Q: The target is an HdeA/HdeB family protein from the Rhizobium/Agrobacterium group, with this sequence: MSGNFRNTLSFTQRVATMAVGIFLIAGNLEPAFAIDMESRALWAASAMAEADYHRSNPCKQWKVDEQAVKKVIAWSGRTLEELRASEDYKSQRDAIAGVARQYGADMTCDANGATFDVDEHDYGVLRHSGW

The starting design is a 79-residue minibinder: MKKTISIGELRRRMYEVADDRETIDAVLSEFEDDFEVELDDAYELAFLAGRNVFLADGSRKAMSEWRALSLLAVDVRRL

Predicted starting complex, target first:
Amino acid sequence: MSGNFRNTLSFTQRVATMAVGIFLIAGNLEPAFAIDMESRALWAASAMAEADYHRSNPCKQWKVDEQAVKKVIAWSGRTLEELRASEDYKSQRDAIAGVARQYGADMTCDANGATFDVDEHDYGVLRHSGW
Amino acid sequence: MKKTISIGELRRRMYEVADDRETIDAVLSEFEDDFEVELDDAYELAFLAGRNVFLADGSRKAMSEWRALSLLAVDVRRL
Repeated sequence: MSGNFRNTLSFTQRVATMAVGIFLIAGNLEPAFAIDMESRALWAASAMAEADYHRSNPCKQWKVDEQAVKKVIAWSGRTLEELRASEDYKSQRDAIAGVARQYGADMTCDANGATFDVDEHDYGVLRHSGW
Repeated sequence: MKKTISIGELRRRMYEVADDRETIDAVLSEFEDDFEVELDDAYELAFLAGRNVFLADGSRKAMSEWRALSLLAVDVRRL
């Protein structure tokens, strides 16, 4: 491939292929078997920490989807008890609390909802709860 | 009046919170740095960048960067 055209097309094509693969994983997590099991556990621990935060700190725009939480736990290959005892869960719980202290509840709600939105990810845990 | 942010300024802010510049650049690659996007579009770009950062690596660092980019997206929309 020639210089600028090769660089632009090949790089963009490789990134678009990765983005398409990532999009398919993000939009439908069944193909997410490509994500290794430690990454699944990290996600599940993070999602559980988010769910626990929102159960204790209700958010007008986002509600915990308890069936989605069960799905994420099953997908991770870990038990609820293993995830809650994990250092990843504790780290994410503390990170969320830090965000809430620094940015306030409304911004924390919006960022968490967008990150764990069940309509954007098959393994999200927060559902848009209104208008 | 619709507020906007340049792609260059958005890139600069993303670089401050995430080290995966290749992923960030790929998300922004269709735009020149002086191109202005509405804040709702900048919001979507930052969330996409964060999601792609985590999915490309799956590490604890990438999860932290995803969270930071998600906060940036919310910050940008509120400009």

What site does it cover?

A: A mostly helical surface that mixes hydrophobic and acidic patches. From binder helix 3, F54 rests on target W43. From binder helix 4, M63 and W66 also meet W43, L71 and V74 cover the area around target A111, and R60 and R67 form salt bridges with target D88 and E50, respectively. All structures and outcomes here are computed predictions, not laboratory measurements.

Q: What happens in the first round, with A26V/R60E/L71E?

A: Computed binding goes down, and the variant has no reliable placement. R60E puts a negative charge where the binder pairs with target D88, and L71E puts another against target V99, Y103 and A111. Repulsion and charge burial are plausible costs, though neither is separated from A26V, which alters a helix 2 residue with no consistent contact.

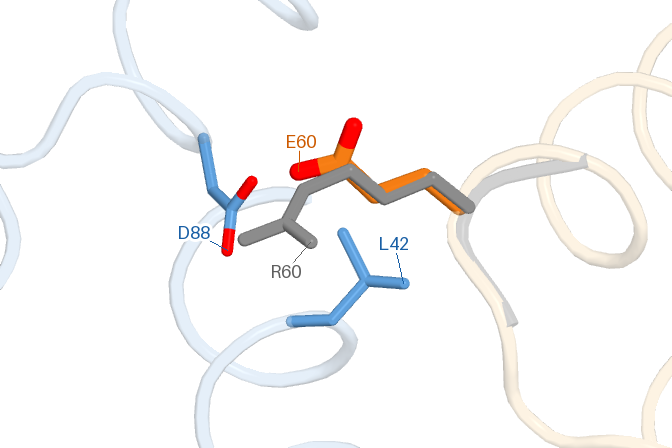
R60E overlaid on the earlier pose, with the old side chain gray, the new one orange, and target L42 and D88 blue. Here and below, any dashes link polar atoms that lie close in one sampled model; the description keeps to bonds found in a majority of the models.

Q: How does R51I/M63I/R67M fare?

A: It is disfavored by the calculation, which finds no convincing pose. In the start, binder R51 lies against target H121, and M63 against target L42, W43 and S46. Methionine could not keep binder R67's salt bridge to target E50, but any of these mutations may contribute.

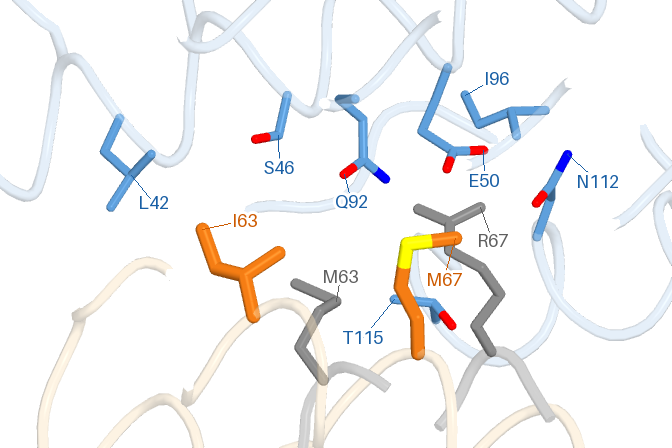
R67M and M63I near target L42, S46, E50 and Q92.

Q: What about F35D, in a binder loop?

A: Computed binding is about unchanged. Neither phenylalanine nor aspartate holds a lasting contact with the target, which probably explains the tolerance. The start remains the current lead.

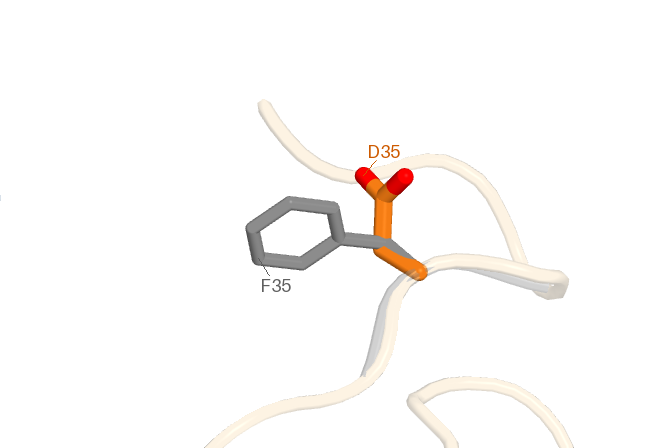
F35D, with the old binder overlaid on the new pose and no target residue close enough to draw.

Q: And W66L, in helix 4?

A: This mutation is computed to be favorable, and the variant becomes the current lead. Leucine keeps tryptophan's contacts with target W43 and T115, while binder F54 gains one with target L42. The smaller side chain may let its neighbors settle differently in this pose.

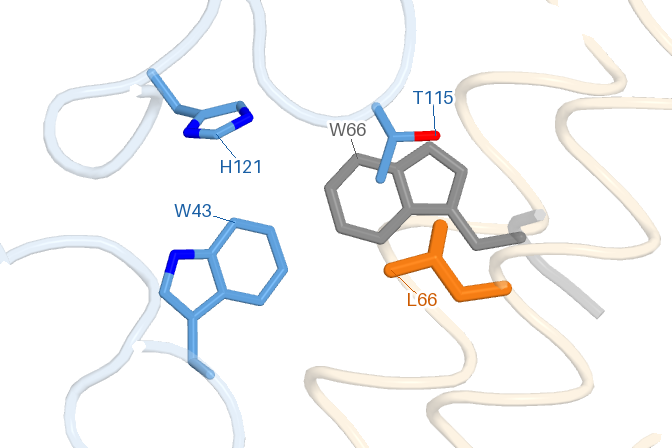
W66L beside target W43, T115 and H121.

Q: With L66 in place, what does M63R do?

A: Computed binding goes down sharply. Methionine lies against target W43 and S46, whereas arginine leaves W43, touches target L42 and Q92, and hydrogen-bonds to S46. That polar bond seems a poor trade for hydrophobic packing on the tryptophan ring.

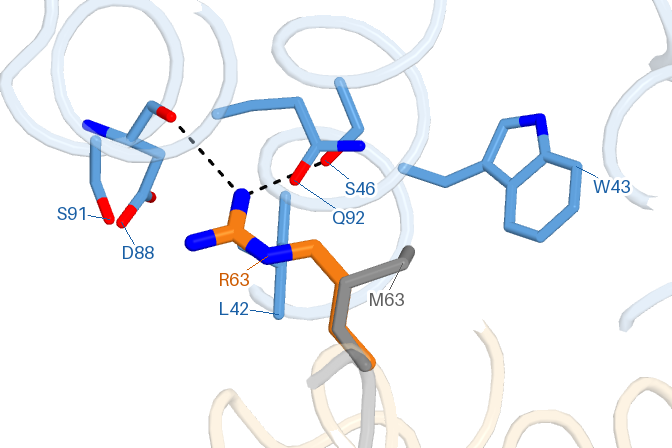
M63R among target L42, W43, S46 and Q92.

Q: What comes of A26V/D41P/N52E?

A: The combination is expected to hurt badly, and its pose is uncertain. In the current lead, binder A26 and N52 only graze target M18 and I22, while binder D41 rests on target F11. Proline lacks a backbone amide hydrogen and could disturb helix 3, although this round does not isolate it.

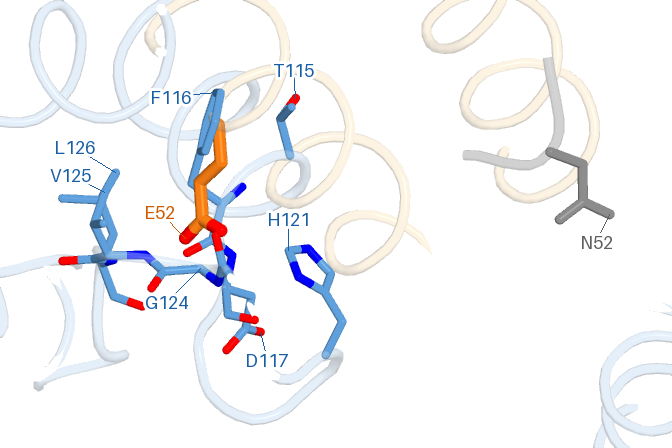
N52E overlaid on the earlier pose, with target residues including F116, D117 and H121.

Q: How about V74K, toward the end of helix 4?

A: It is strongly disfavored by the calculation. Valine fits against target M107, D110 and A111. Lysine keeps D110, without a salt bridge, and reaches target A114, but gives up M107 and A111. The binder shifts, bringing its F47 onto target H121. A long, charged side chain apparently suits this patch poorly.

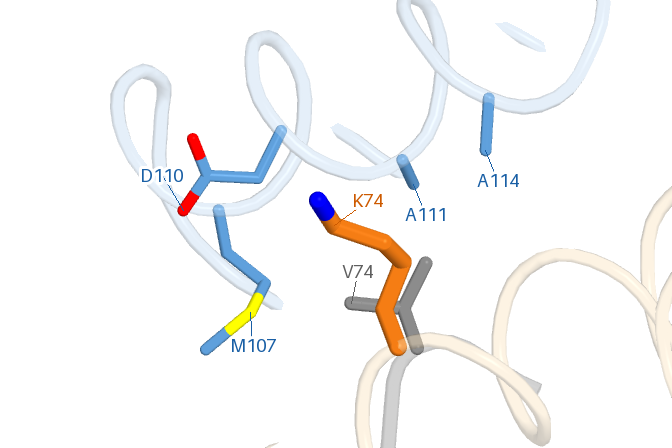
V74K with target M107, D110, A111 and A114.

Q: What is the result for M63Y?

A: Computed binding goes down. Tyrosine retains target W43 and S46 and adds L42 and Q92. However, binder F54 loses target L42, and binder R67 moves its hydrogen bond from target Q92 to N112. The ring may be making its contacts at its neighbors' expense.

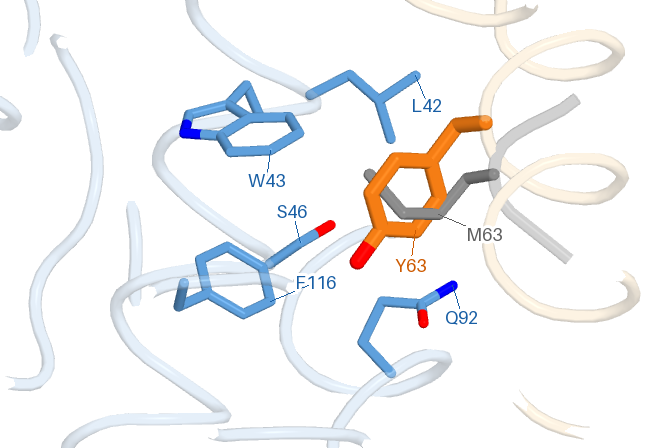
M63Y surrounded by target L42, W43, S46 and Q92.

Q: And V27M/D41Y/F54I?

A: That set is computed to be very unfavorable, with no dependable pose. Beforehand, binder V27 brushes target M18, D41 meets target F11, and F54 nestles among target F33, L42 and W43. Removing the ring from that hydrophobic cluster could be costly, as could the added bulk at the other positions.

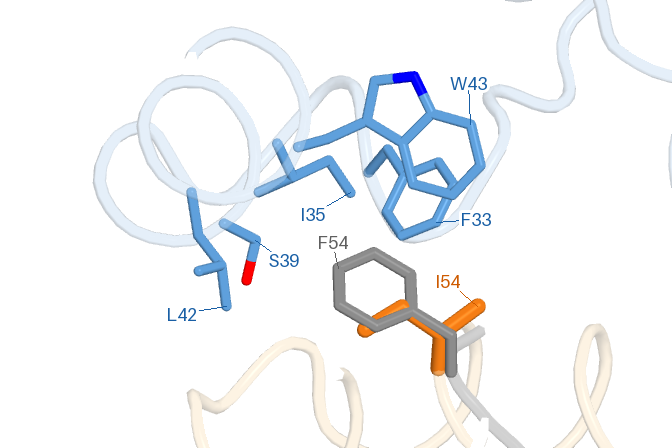
F54I facing target F33, L42 and W43.

Q: Where does N52T/R60E/R67E land?

A: Computed binding goes far down, and the binder cannot be placed with confidence. Its N52 has only a glancing contact to lose, but its arginines pair with target D88 and E50. Reversing their charges would set acid against acid, a likely but unisolated cause.

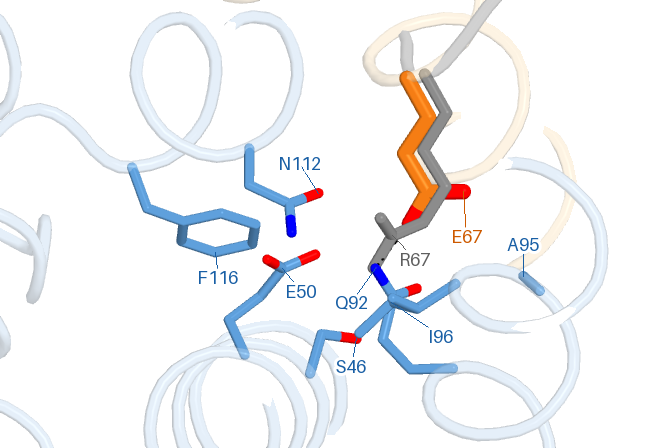
R67E near target E50, Q92 and I96.

Q: What does D75P do?

A: It is expected to hurt greatly, and no clear pose emerges. The aspartate leans on target M107 from helix 4. Proline probably distorts that helix next to V74, so the damage could extend well beyond the replaced side chain.

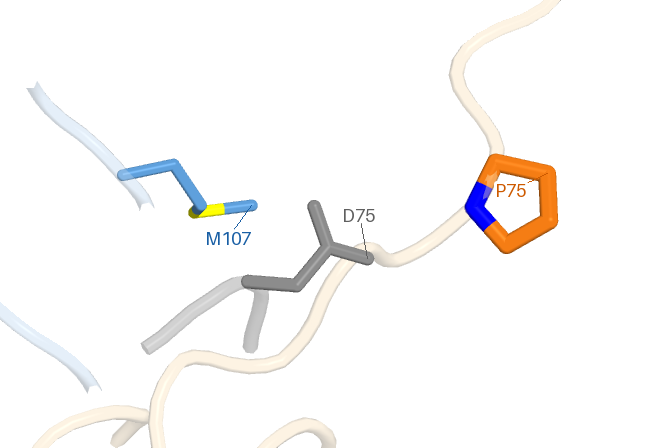
D75P overlaid on the earlier pose beside target M107.

Q: How does V37E/D41L/L45P compare?

A: It is heavily disfavored by the calculation, leaving the pose unresolved. Binder V37, in strand 2, and D41 and L45, in helix 3, all touch target F11, and L45 also meets target V15. A new charge beside that ring or a proline in the helix might spoil the patch, but their effects cannot be separated.

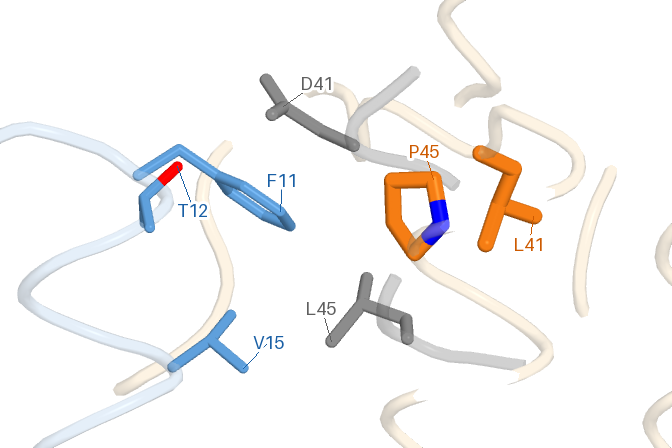
L45P and D41L overlaid on the earlier pose, with target F11, T12 and V15.

Q: What about R51V/R60Y/V74Y?

A: Together these are computed to be unfavorable. Binder V51 sits against target H121, which arginine only skims. Binder Y60 keeps target L42 but exchanges the D88 salt bridge for a hydrogen bond to target S91. Binder Y74 holds target M107 and D110 but loses A111. Those losses may outweigh the gains.

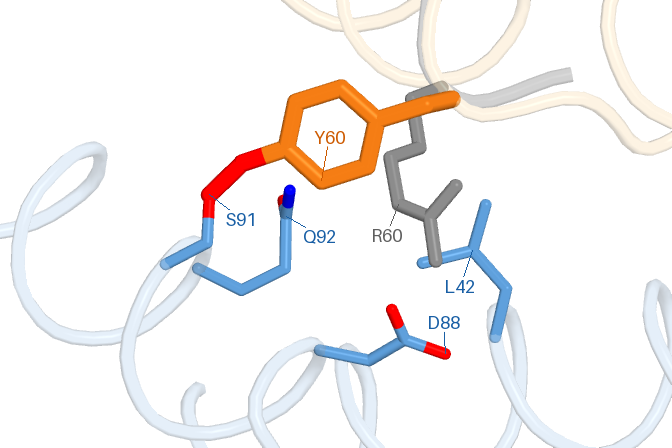
R60Y with target L42, D88, S91 and Q92.

Q: And N52E by itself?

A: Computed binding stays about level, so the W66L variant is still the current lead. Asparagine's faint contact with target I22 disappears at no evident cost. This suggests that the drop with A26V/D41P/N52E involves the other mutations.

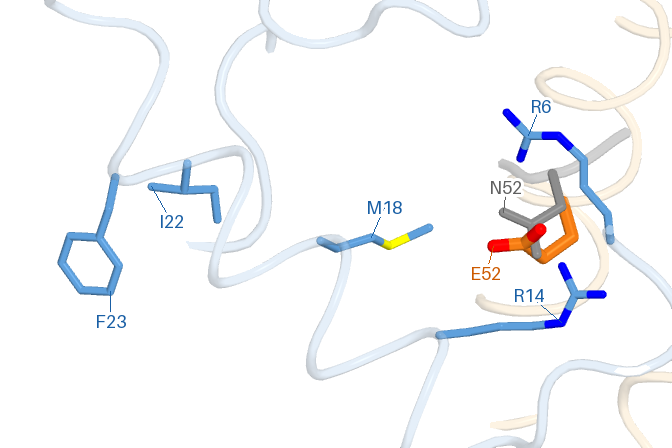
N52E with target R14, M18 and I22.

Q: What follows from F54V?

A: Computed binding goes down steeply. Valine still touches target W43 but no longer reaches F33 or L42. A short, branched side chain seems unable to fill the ring's space, which also fits the round containing F54I.

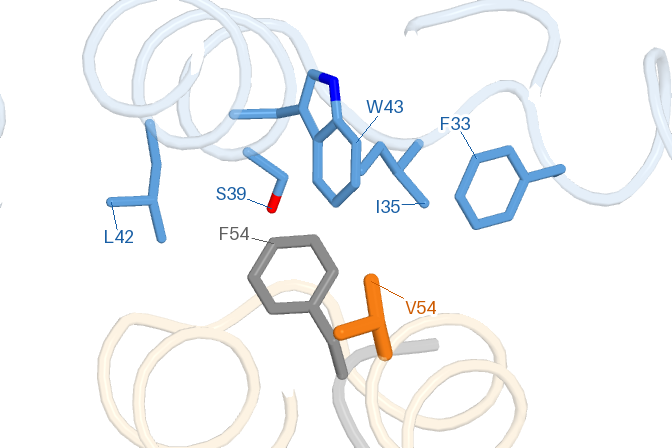
F54V opposite target F33, L42 and W43.

Q: How does F47K, in helix 3, fare?

A: It is strongly favored by the calculation and joins W66L in the current lead. Phenylalanine lies against target A114 and E120. Lysine preserves the A114 contact and forms a salt bridge with E120. Its hydrocarbon stem and positive tip plausibly match this half nonpolar, half acidic spot.

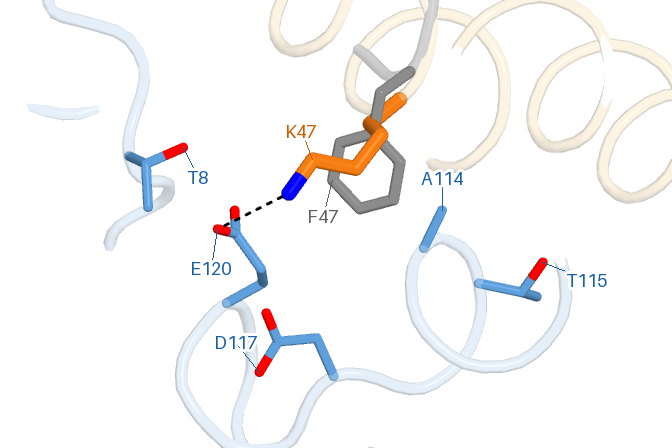
F47K near target A114, D117 and E120.

Q: What happens when that design takes F35D/L66W/D75Q?

A: Computed binding goes up, and all three mutations are kept. Binder D35 now grazes target N4, and Q75 keeps the contact with target M107. The restored W66 covers target F116 and H121 as well as W43 and T115.

The pose shifts too. Binder R67 gains packing on target E50 and a hydrogen bond to the target S46 backbone, and binder S70 reaches target A114. Meanwhile, binder R60, M63 and L71 lose target L42, W43 and V99, respectively. Since leucine is favored earlier, the preference at position 66 may depend on its surroundings, and no single mutation can take the credit.

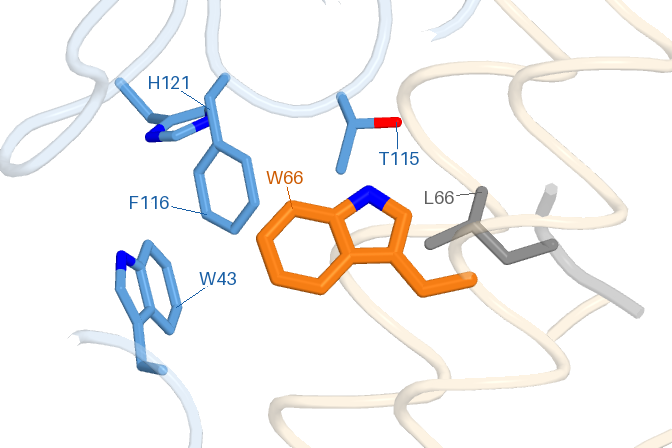
L66W among target W43, T115, F116 and H121.

Q: Which design comes out best overall?

A: That last variant, whose predicted binding is far better than the start's, with a confidently modelled interface. It differs from the start by F35D/F47K/D75Q: MKKTISIGELRRRMYEVADDRETIDAVLSEFEDDDEVELDDAYELAKLAGRNVFLADGSRKAMSEWRALSLLAVQVRRL

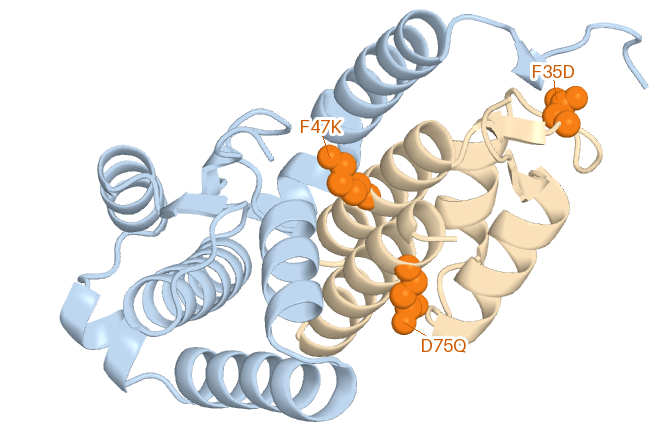
The final complex, with the target pale blue, the binder pale orange, and side chains that differ from the start as orange spheres.

Q: So what does this target want from a binder?

A: The predictions favor hydrophobic packing bordered by positive charges. Around target L42 and W43, that means phenylalanine at binder position 54 and flexible methionine at 63, with leucine or tryptophan at 66 depending on context. Near target M107 and A111, they favor compact valine at binder position 74, alongside L71.

Among the charges, the clearest case is binder K47 opposite target E120. Binder R60 and R67 pair with target D88 and E50, though they are changed only in combinations. In the final model, binder R78 also pairs with target D106 and D110, and binder S70 hydrogen-bonds to target T115, but neither is varied.

Binder positions 35 and 52 tolerate acidic residues. The predictions argue against shrinking F54, placing charge or extra bulk at 63 or 74, facing the target's acids with more acids, and putting proline into the helices that carry the interface.